# Designing a minibinder against a Megasphaera amidase

The target was an N-acetylmuramoyl-L-alanine amidase from Megasphaera, possibly a single domain of it.

Target sequence: MKTKKMISALALTVCLALGMTTGSFASPVSEEGAAYTTGVASVDQHMDAAAKARAKAAKASKKDGKMKKDQSGKTEAATPGTTSTAARMTAVASVPRSAKPAGARGVMRNYNPVTDAAPAEPMAVKETHFQFRETLLLRPKTDMIVIHHVGIPDGDTSAAAIHRAHLANGWAGIGYHYVIRKDGTIERGRPLATVGAHAEGQNYHTVGINVTGNFEKEIPTPAQIHSLEGLVAWICKTYSIVPGPSTIVGHRDVNSTDCPGRNLYSLLPQIRKDVARKLNGMDSSYEDKLKKTNFLKMSRKEREAIIMQGASVL

Starting design: MLTPEIQFDLNKAQIKFFHAVEDNPELNKEGEKQFYIFKKKLRKIKNPEEREKLVKRFISALETFIKKL

This is the structural model for those sequences.
Amino acid sequence: MKTKKMISALALTVCLALGMTTGSFASPVSEEGAAYTTGVASVDQHMDAAAKARAKAAKASKKDGKMKKDQSGKTEAATPGTTSTAARMTAVASVPRSAKPAGARGVMRNYNPVTDAAPAEPMAVKETHFQFRETLLLRPKTDMIVIHHVGIPDGDTSAAAIHRAHLANGWAGIGYHYVIRKDGTIERGRPLATVGAHAEGQNYHTVGINVTGNFEKEIPTPAQIHSLEGLVAWICKTYSIVPGPSTIVGHRDVNSTDCPGRNLYSLLPQIRKDVARKLNGMDSSYEDKLKKTNFLKMSRKEREAIIMQGASVL
Amino acid sequence: MLTPEIQFDLNKAQIKFFHAVEDNPELNKEGEKQFYIFKKKLRKIKNPEEREKLVKRFISALETFIKKL
């Protein structure tokens, strides 16, 4: 079907659904997005989760505010001493946003792609070069990784499709830092060092990784788990994160949601062990330490057995 | 505000649409325009049942269009 005809068909189909006449074309004038509460929607109840997460985050930020005062003195110097760009990096603190996390300390500053970039990933990452509708902020700390899925459909959803959907919701763009496709391809979301938009109340200290699929209904592919483990291990090394149930979490651990789906969530205990083994495997025996849990060699039946064991504790 | 269930369905349909038209920049741009038009109309409706009905019709329109691709 020719693109021009498909454009007309889309416009007409939507016009009829909205009860509008064909002469009612409005110029696109974007109002500020109102629905910045969670990442990509899944089978989860994100709006209820968002309300609970705001209450939980406000309570946690009050306590963490006292502790963060001590931790703000430990802020790593991730940015080299480049002072010539200070004028371009004027503070966003006066931007009208609904709320700043109560525990955030110091100046929340704009991400500068020249001076603030995280170290390059050691594995292939498909760069996307997305434009965001808002200036992204430099993440003040990184101590947790949150695992997501798309949910529905159970398709192989690209970072680009997620980015467009998030823009359509009035958000700045894709909220995740990475998307892992069904074949294991790792796609860039937000630059790694930036504040995400994937877990309400948690975005100022976490990396968000979306593994595409619906893991309430299907299981992750061996390639997805392999890529996830490699990526998570590198992030843990980069930010000195000790892998464990408080640092490598599912979205459901920090918000009221079923994300990342029971079949991926049930694999997280094993993923944490494999990540810890990779980090300790600074020695040359990396493959030997992973033989027992090498998901690339594991049959579907073996993966299902691990999932069934993990699901019994949900 | 939409219920979490309807908001989930809307987000799913939006992702499905942009995934389906990923290789067509002009359809991507038109989709953005149609989502903007939809959001403007939705904001003006205060009755919760009417809001949900409009969202469901919009979702159906997107899914119908995707099937024709």

The starting design was a 69-residue, three-helix minibinder. Its second and third helices lay along the target's largely nonpolar N-terminal helix, around L10, V14 and L18. Its first helix reached a separate patch, around target I152 and R164–A168. All structures and binding effects here were computed, not measured.

## Trial 1: E5→R, Q7→E and L27→V

Binder E5 and Q7 had no steady contacts, while L27 rested on target M6 and I7. The variant looked like neither a better nor a worse predicted binder than the start. Its placement was too uncertain to interpret, and the edits were dropped.

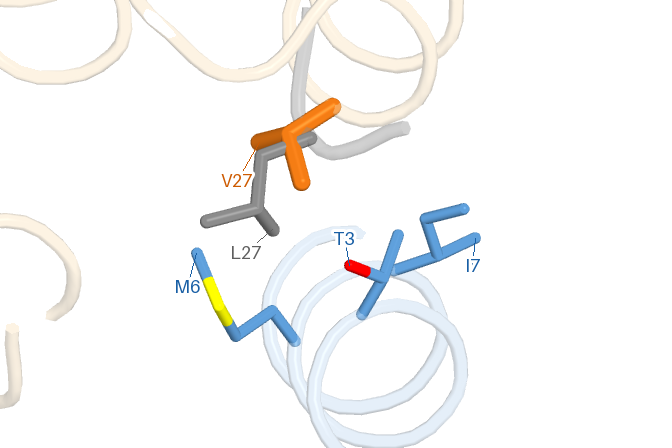
L27→V near target T3, M6 and I7, with the old side chain gray, the new one orange and target residues blue. Only one of the repeated predictions is pictured each time, with dashes for its possible hydrogen bonds; the description keeps to bonds found in a majority of the models.

## Trial 2: Q7→K and F8→K

Binder Q7 had no regular partner, and F8 lay against target I152. Predicted binding was essentially unaffected by the two lysines. Again no reliable pose emerged, and the starting design stayed.

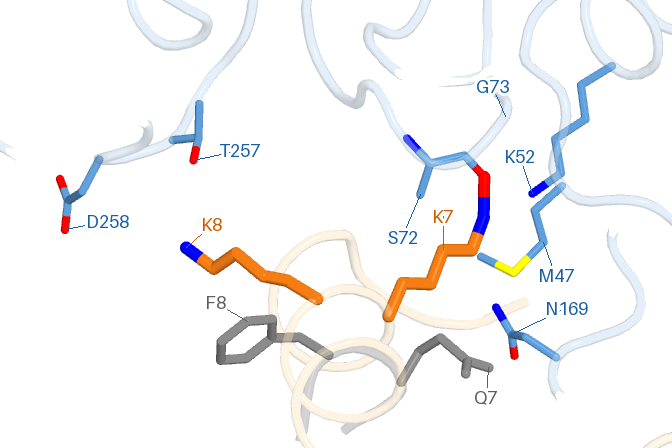
Q7→K and F8→K, with target residues including M47, K52 and N169.

## Trial 3: K12→L

Binder K12 only grazed target I152. With leucine there, predicted binding went up, and the edit was kept. L12 settled against I152 and the pose shifted: binder F8 reached target M89, binder E32 and K33 met target Y36, and binder K41 left target M20. An uncharged side chain probably suited the nonpolar I152 better than lysine had.

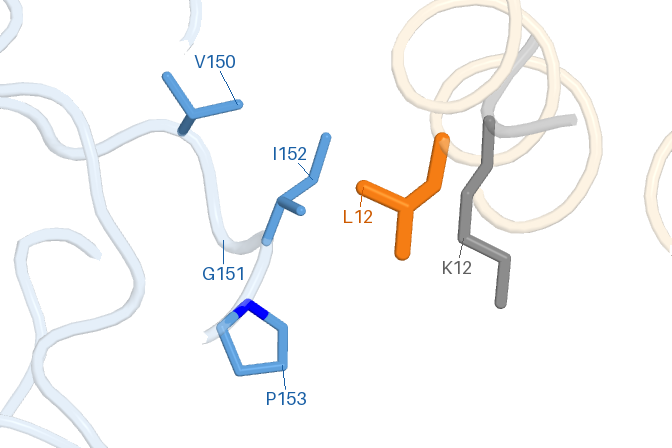
K12→L beside target V150, G151, I152 and P153.

## Trial 4: H19→E and N28→R

Binder H19 touched target D156 and T157, and N28 hydrogen-bonded to target R164. The variant looked like a better predicted binder than the best design so far, and both edits were carried forward.

E19 hydrogen-bonded to the backbone of D156 and T157 and to the T157 side chain. R28 formed a salt bridge with target D44 and lay against R164, despite their like charges. Either set of polar contacts could have helped.

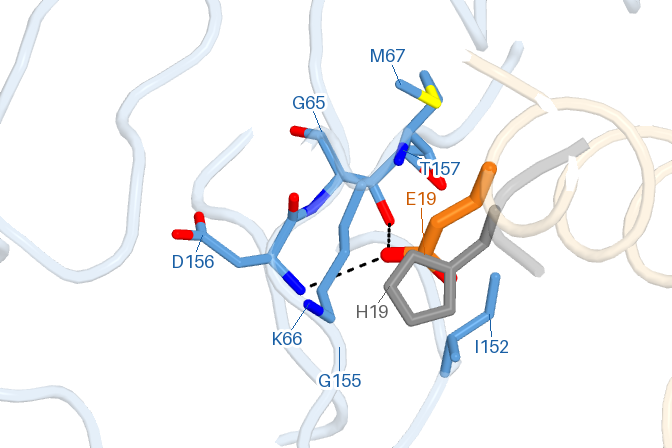
H19→E, with target residues including G155, D156 and T157.

## Trial 5: R28→H

Binder R28 lay between target D44 and R164. Predicted binding was greatly diminished by histidine, so arginine stayed. H28 held no steady contact, and the binder adopted a different pose. The ring perhaps could not engage R164 as asparagine and arginine had, nor replace the salt bridge.

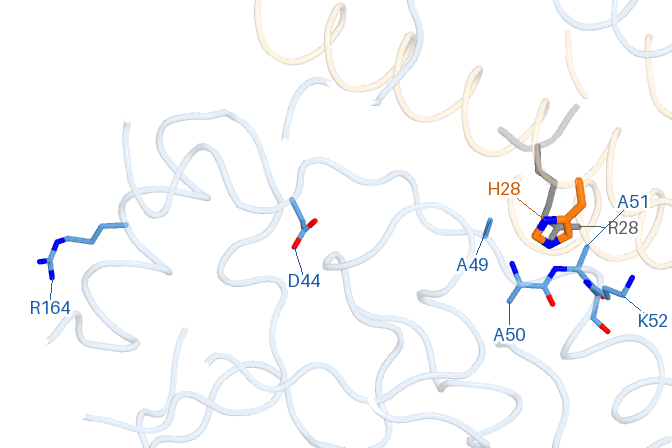
R28→H, with target residues including D44 and R164.

## Trial 6: Q34→R

Binder Q34 lay across target L10, A11 and V14. With arginine in its place, predicted binding went down, and the edit was discarded. R34 kept A11 and V14 but traded L10 for target F25. A long, charged side chain may have fitted this greasy surface poorly.

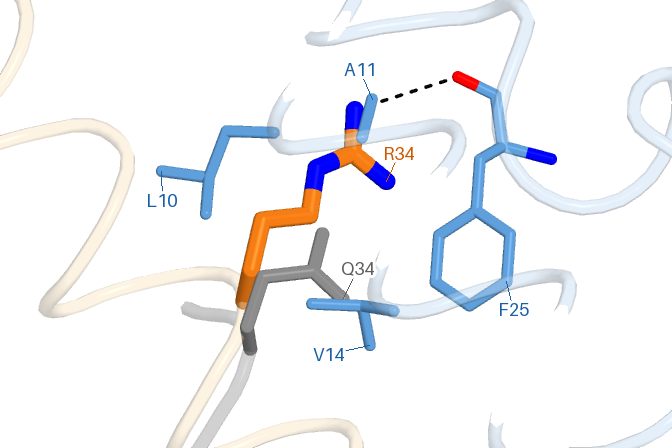
Q34→R near target L10, A11, V14 and F25.

## Trial 7: Q14→F

Binder Q14 hydrogen-bonded to target N169. The phenylalanine variant looked like a better predicted binder and became the best design so far.

F14 covered target A165, A168 and N169, where the small alanines probably offered a ring room and a nonpolar surface. As the pose shifted, binder Q7 took over hydrogen bonding to N169, binder I15 reached target V150, and binder L27 replaced Q34 on target L10.

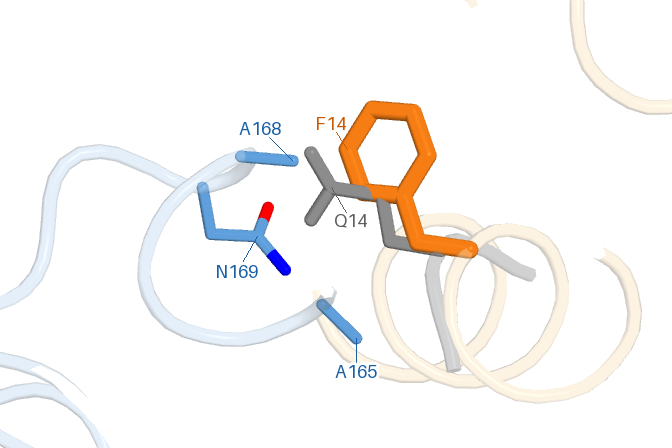
Q14→F against target A165, A168 and N169.

## Trial 8: Q7→L

Binder Q7 now bonded to target N169 and leaned on W171. Predicted binding was sharply diminished by leucine, and glutamine was retained. The variant had no dependable pose, so a preference for a polar side chain here was only a tentative explanation.

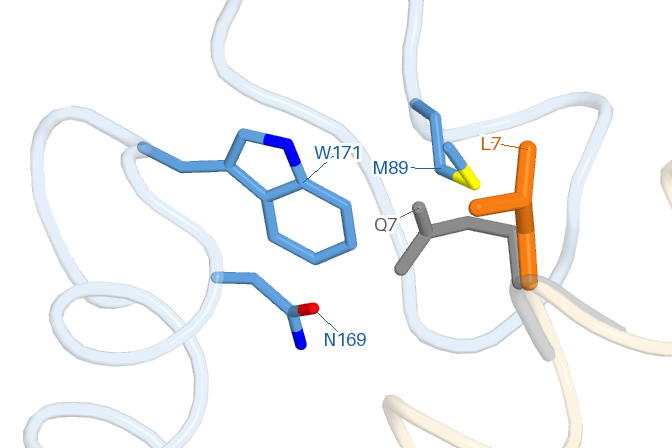
Q7→L laid onto the earlier design's pose, with target M89, N169 and W171.

## Trial 9: L12→T, K41→Y and L54→K

Binder L12 covered target V150, G151 and I152, while K41 and L54 both touched target L18. With these edits, predicted binding went down, and none was kept.

T12 touched only I152, Y41 added target M20, and K54 hydrogen-bonded to the L18 backbone. Binder L27 also left target L10. Placing a charge beside L18 may have been costly, but the edits could not be judged separately.

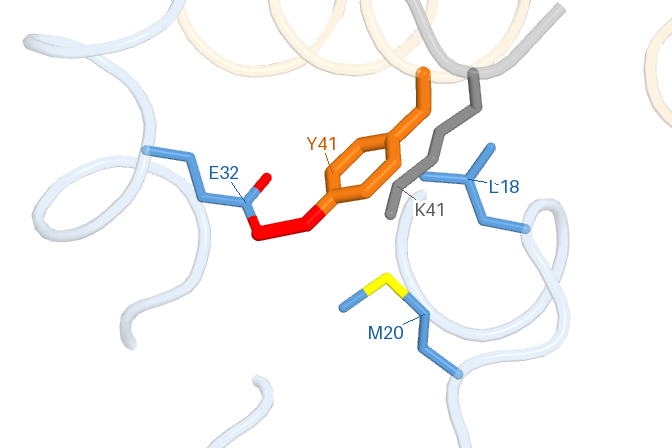
K41→Y near target L18, M20 and E32.

## Trial 10: F65→Y

Binder F65 sat on target M6, A9 and L10. The tyrosine variant looked about equal in predicted binding to the best design so far and was not adopted. Y65 preserved that packing and hydrogen-bonded to the M6 backbone, while binder L27 slipped off L10. Either aromatic ring apparently served.

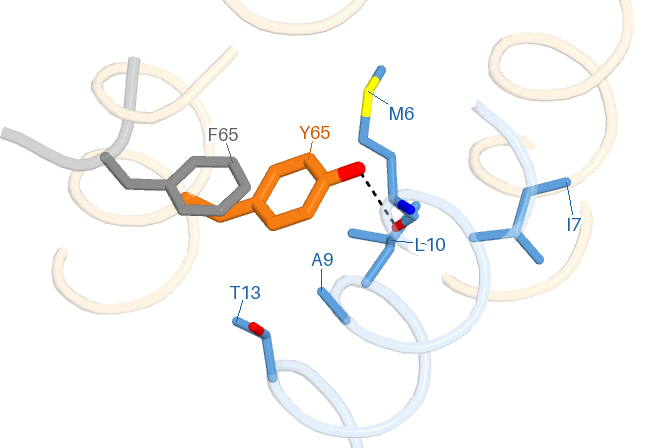
F65→Y beside target M6, I7, A9, L10 and T13.

## Trial 11: Q7→R

This edit also replaced binder Q7, the partner of target N169 and W171. Predicted binding was about unchanged, and glutamine stayed. R7 made no steady contact, so losing the hydrogen bond could not alone explain the leucine result. Polarity may have mattered more than that particular bond.

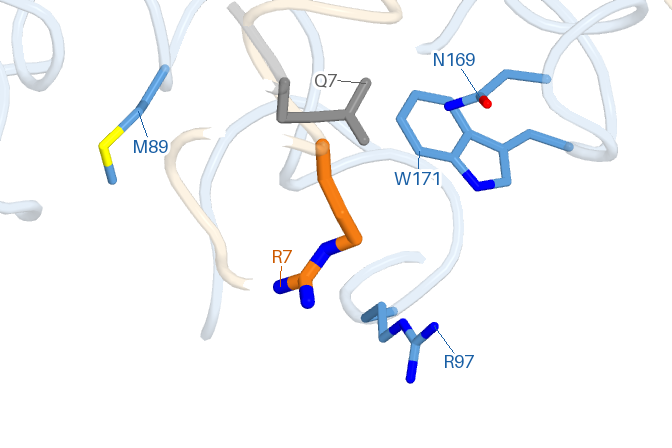
Q7→R, with target M89, R97, N169 and W171.

## Trial 12: L12→S

Binder L12 spanned target V150 to I152. With serine there, predicted binding stayed put, and leucine was retained. S12 just brushed I152, and binder I15, K16 and E19 also lost contacts with nearby target loops. The contacts did not explain this tolerance, which suggested that trial 3 owed something to removing lysine.

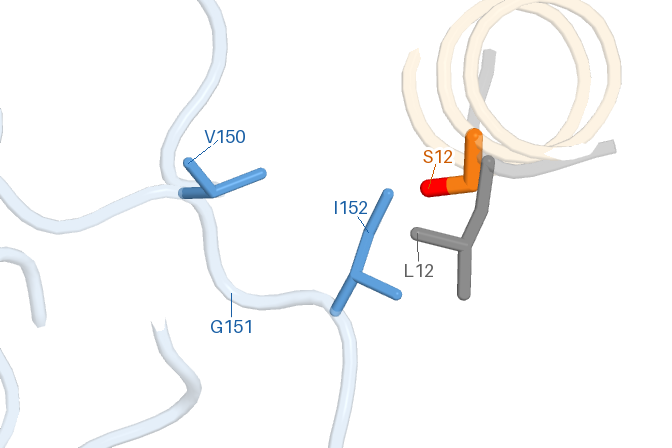
L12→S beside target V150, G151 and I152.

## Trial 13: K16→R, F17→Y and E22→G

Binder K16 touched target I152, F17 touched target L10, and E22 hydrogen-bonded to target S158. The variant looked like a far worse predicted binder than the best design so far and was set aside. It could not be placed reliably. Glycine could have loosened the binder's loop while removing its bond to S158, but no single edit could be blamed.

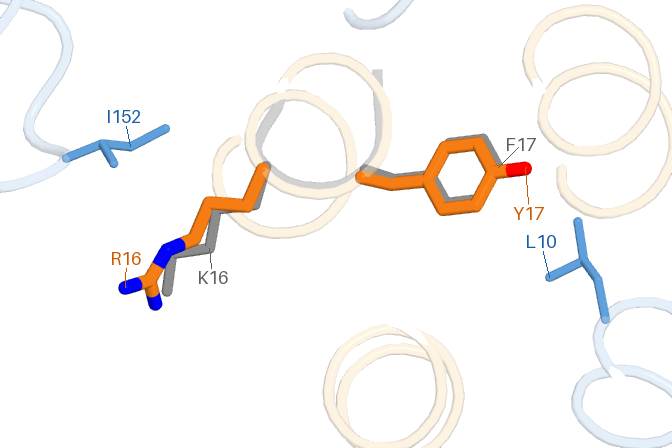
K16→R and F17→Y laid onto the earlier design's pose, with target L10 and I152.

## Trial 14: P4→N, E19→Q and Y36→V

Binder P4 had no steady contact, E19 bonded to target T157 and the D156 backbone, and Y36 skimmed target A35. Predicted binding was enhanced, and all three edits were carried forward.

N4 and V36 made no lasting contacts. Q19 kept a hydrogen bond to T157 but lost the one to D156, and binder I15 gained target I162. Removing a negative charge near D156 may have helped, though that edit was never tested alone.

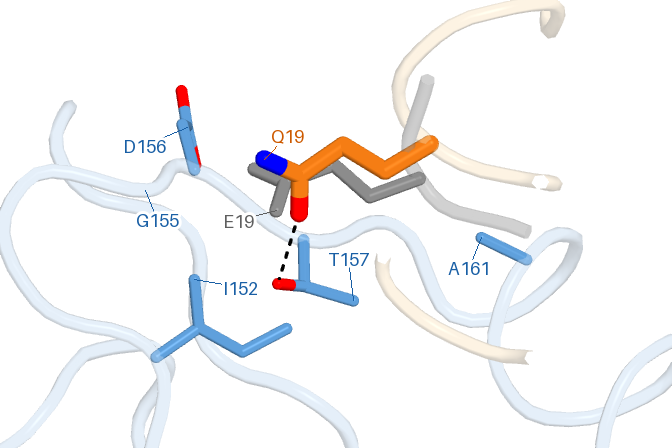
E19→Q near target I152, G155, D156, T157 and A161.

## Trial 15: F14→D

Binder F14 covered target A165, A168 and N169. With aspartate there, predicted binding fell steeply, and phenylalanine stayed. D14 found no steady partner, and the binder moved to a different pose. A short, charged side chain was probably ill suited to the alanine patch.

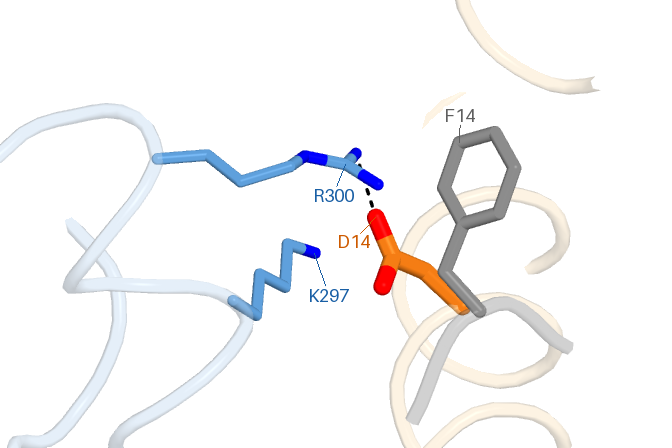
F14→D, with the old binder laid onto the new pose and target K297 and R300 drawn.

## Trial 16: R43→M

Binder R43 had no steady target contact. The methionine variant looked like neither a better nor a worse predicted binder and was not kept. M43 also went without a partner, consistent with a position outside the interface, although binder L12 lost target V150 as the pose shifted.

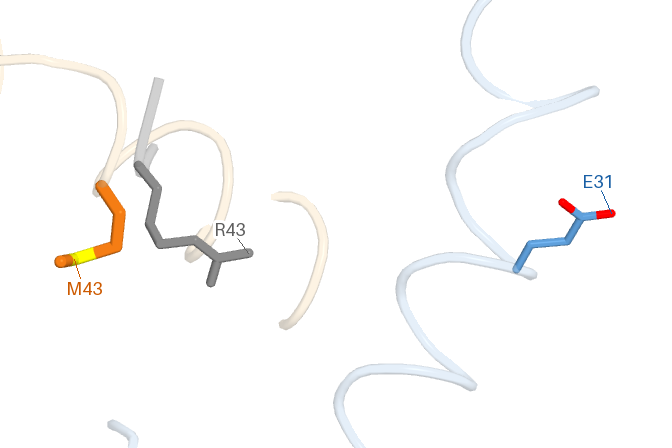
R43→M, with target E31.

## The final design and what the target wants

The best design overall came from trial 14 and differed from the start by P4→N, K12→L, Q14→F, H19→Q, N28→R and Y36→V. It was predicted to bind far better, with a confidently modelled interface.

Final design: MLTNEIQFDLNLAFIKFFQAVEDNPELRKEGEKQFVIFKKKLRKIKNPEEREKLVKRFISALETFIKKL

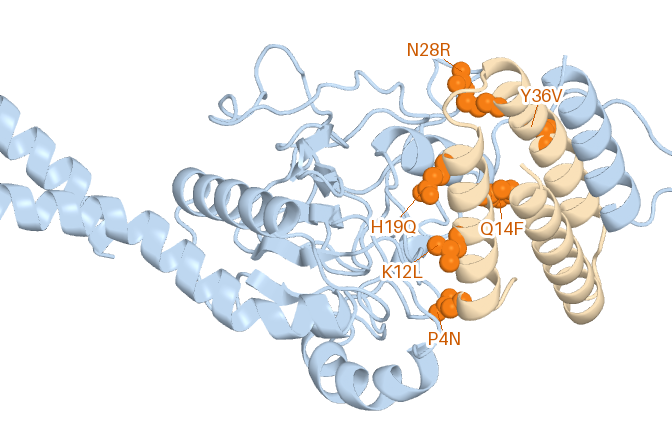
The final complex, with the target pale blue, the binder pale orange and the changed side chains as orange spheres.

The predictions favored a binder covering two patches. Against the target's N-terminal helix, it used nonpolar side chains at 17, 27, 38, 54, 58 and 65, few of them tested individually. Glutamine did better than arginine at binder 34, and either phenylalanine or tyrosine served at 65.

At the second patch, the predictions favored phenylalanine at binder 14 over target A165 and A168, with binder I15 and F18 packing alongside. They favored an uncharged residue at binder 12 and a polar one at 7. Binder Q19 and E22 supplied hydrogen bonds to target T157 and S158. Binder R28 remained against target R164, although its salt bridge to D44 was absent from the final model.

The single edits most strongly disfavored by the predictions were aspartate at binder 14, histidine at 28 and leucine at 7.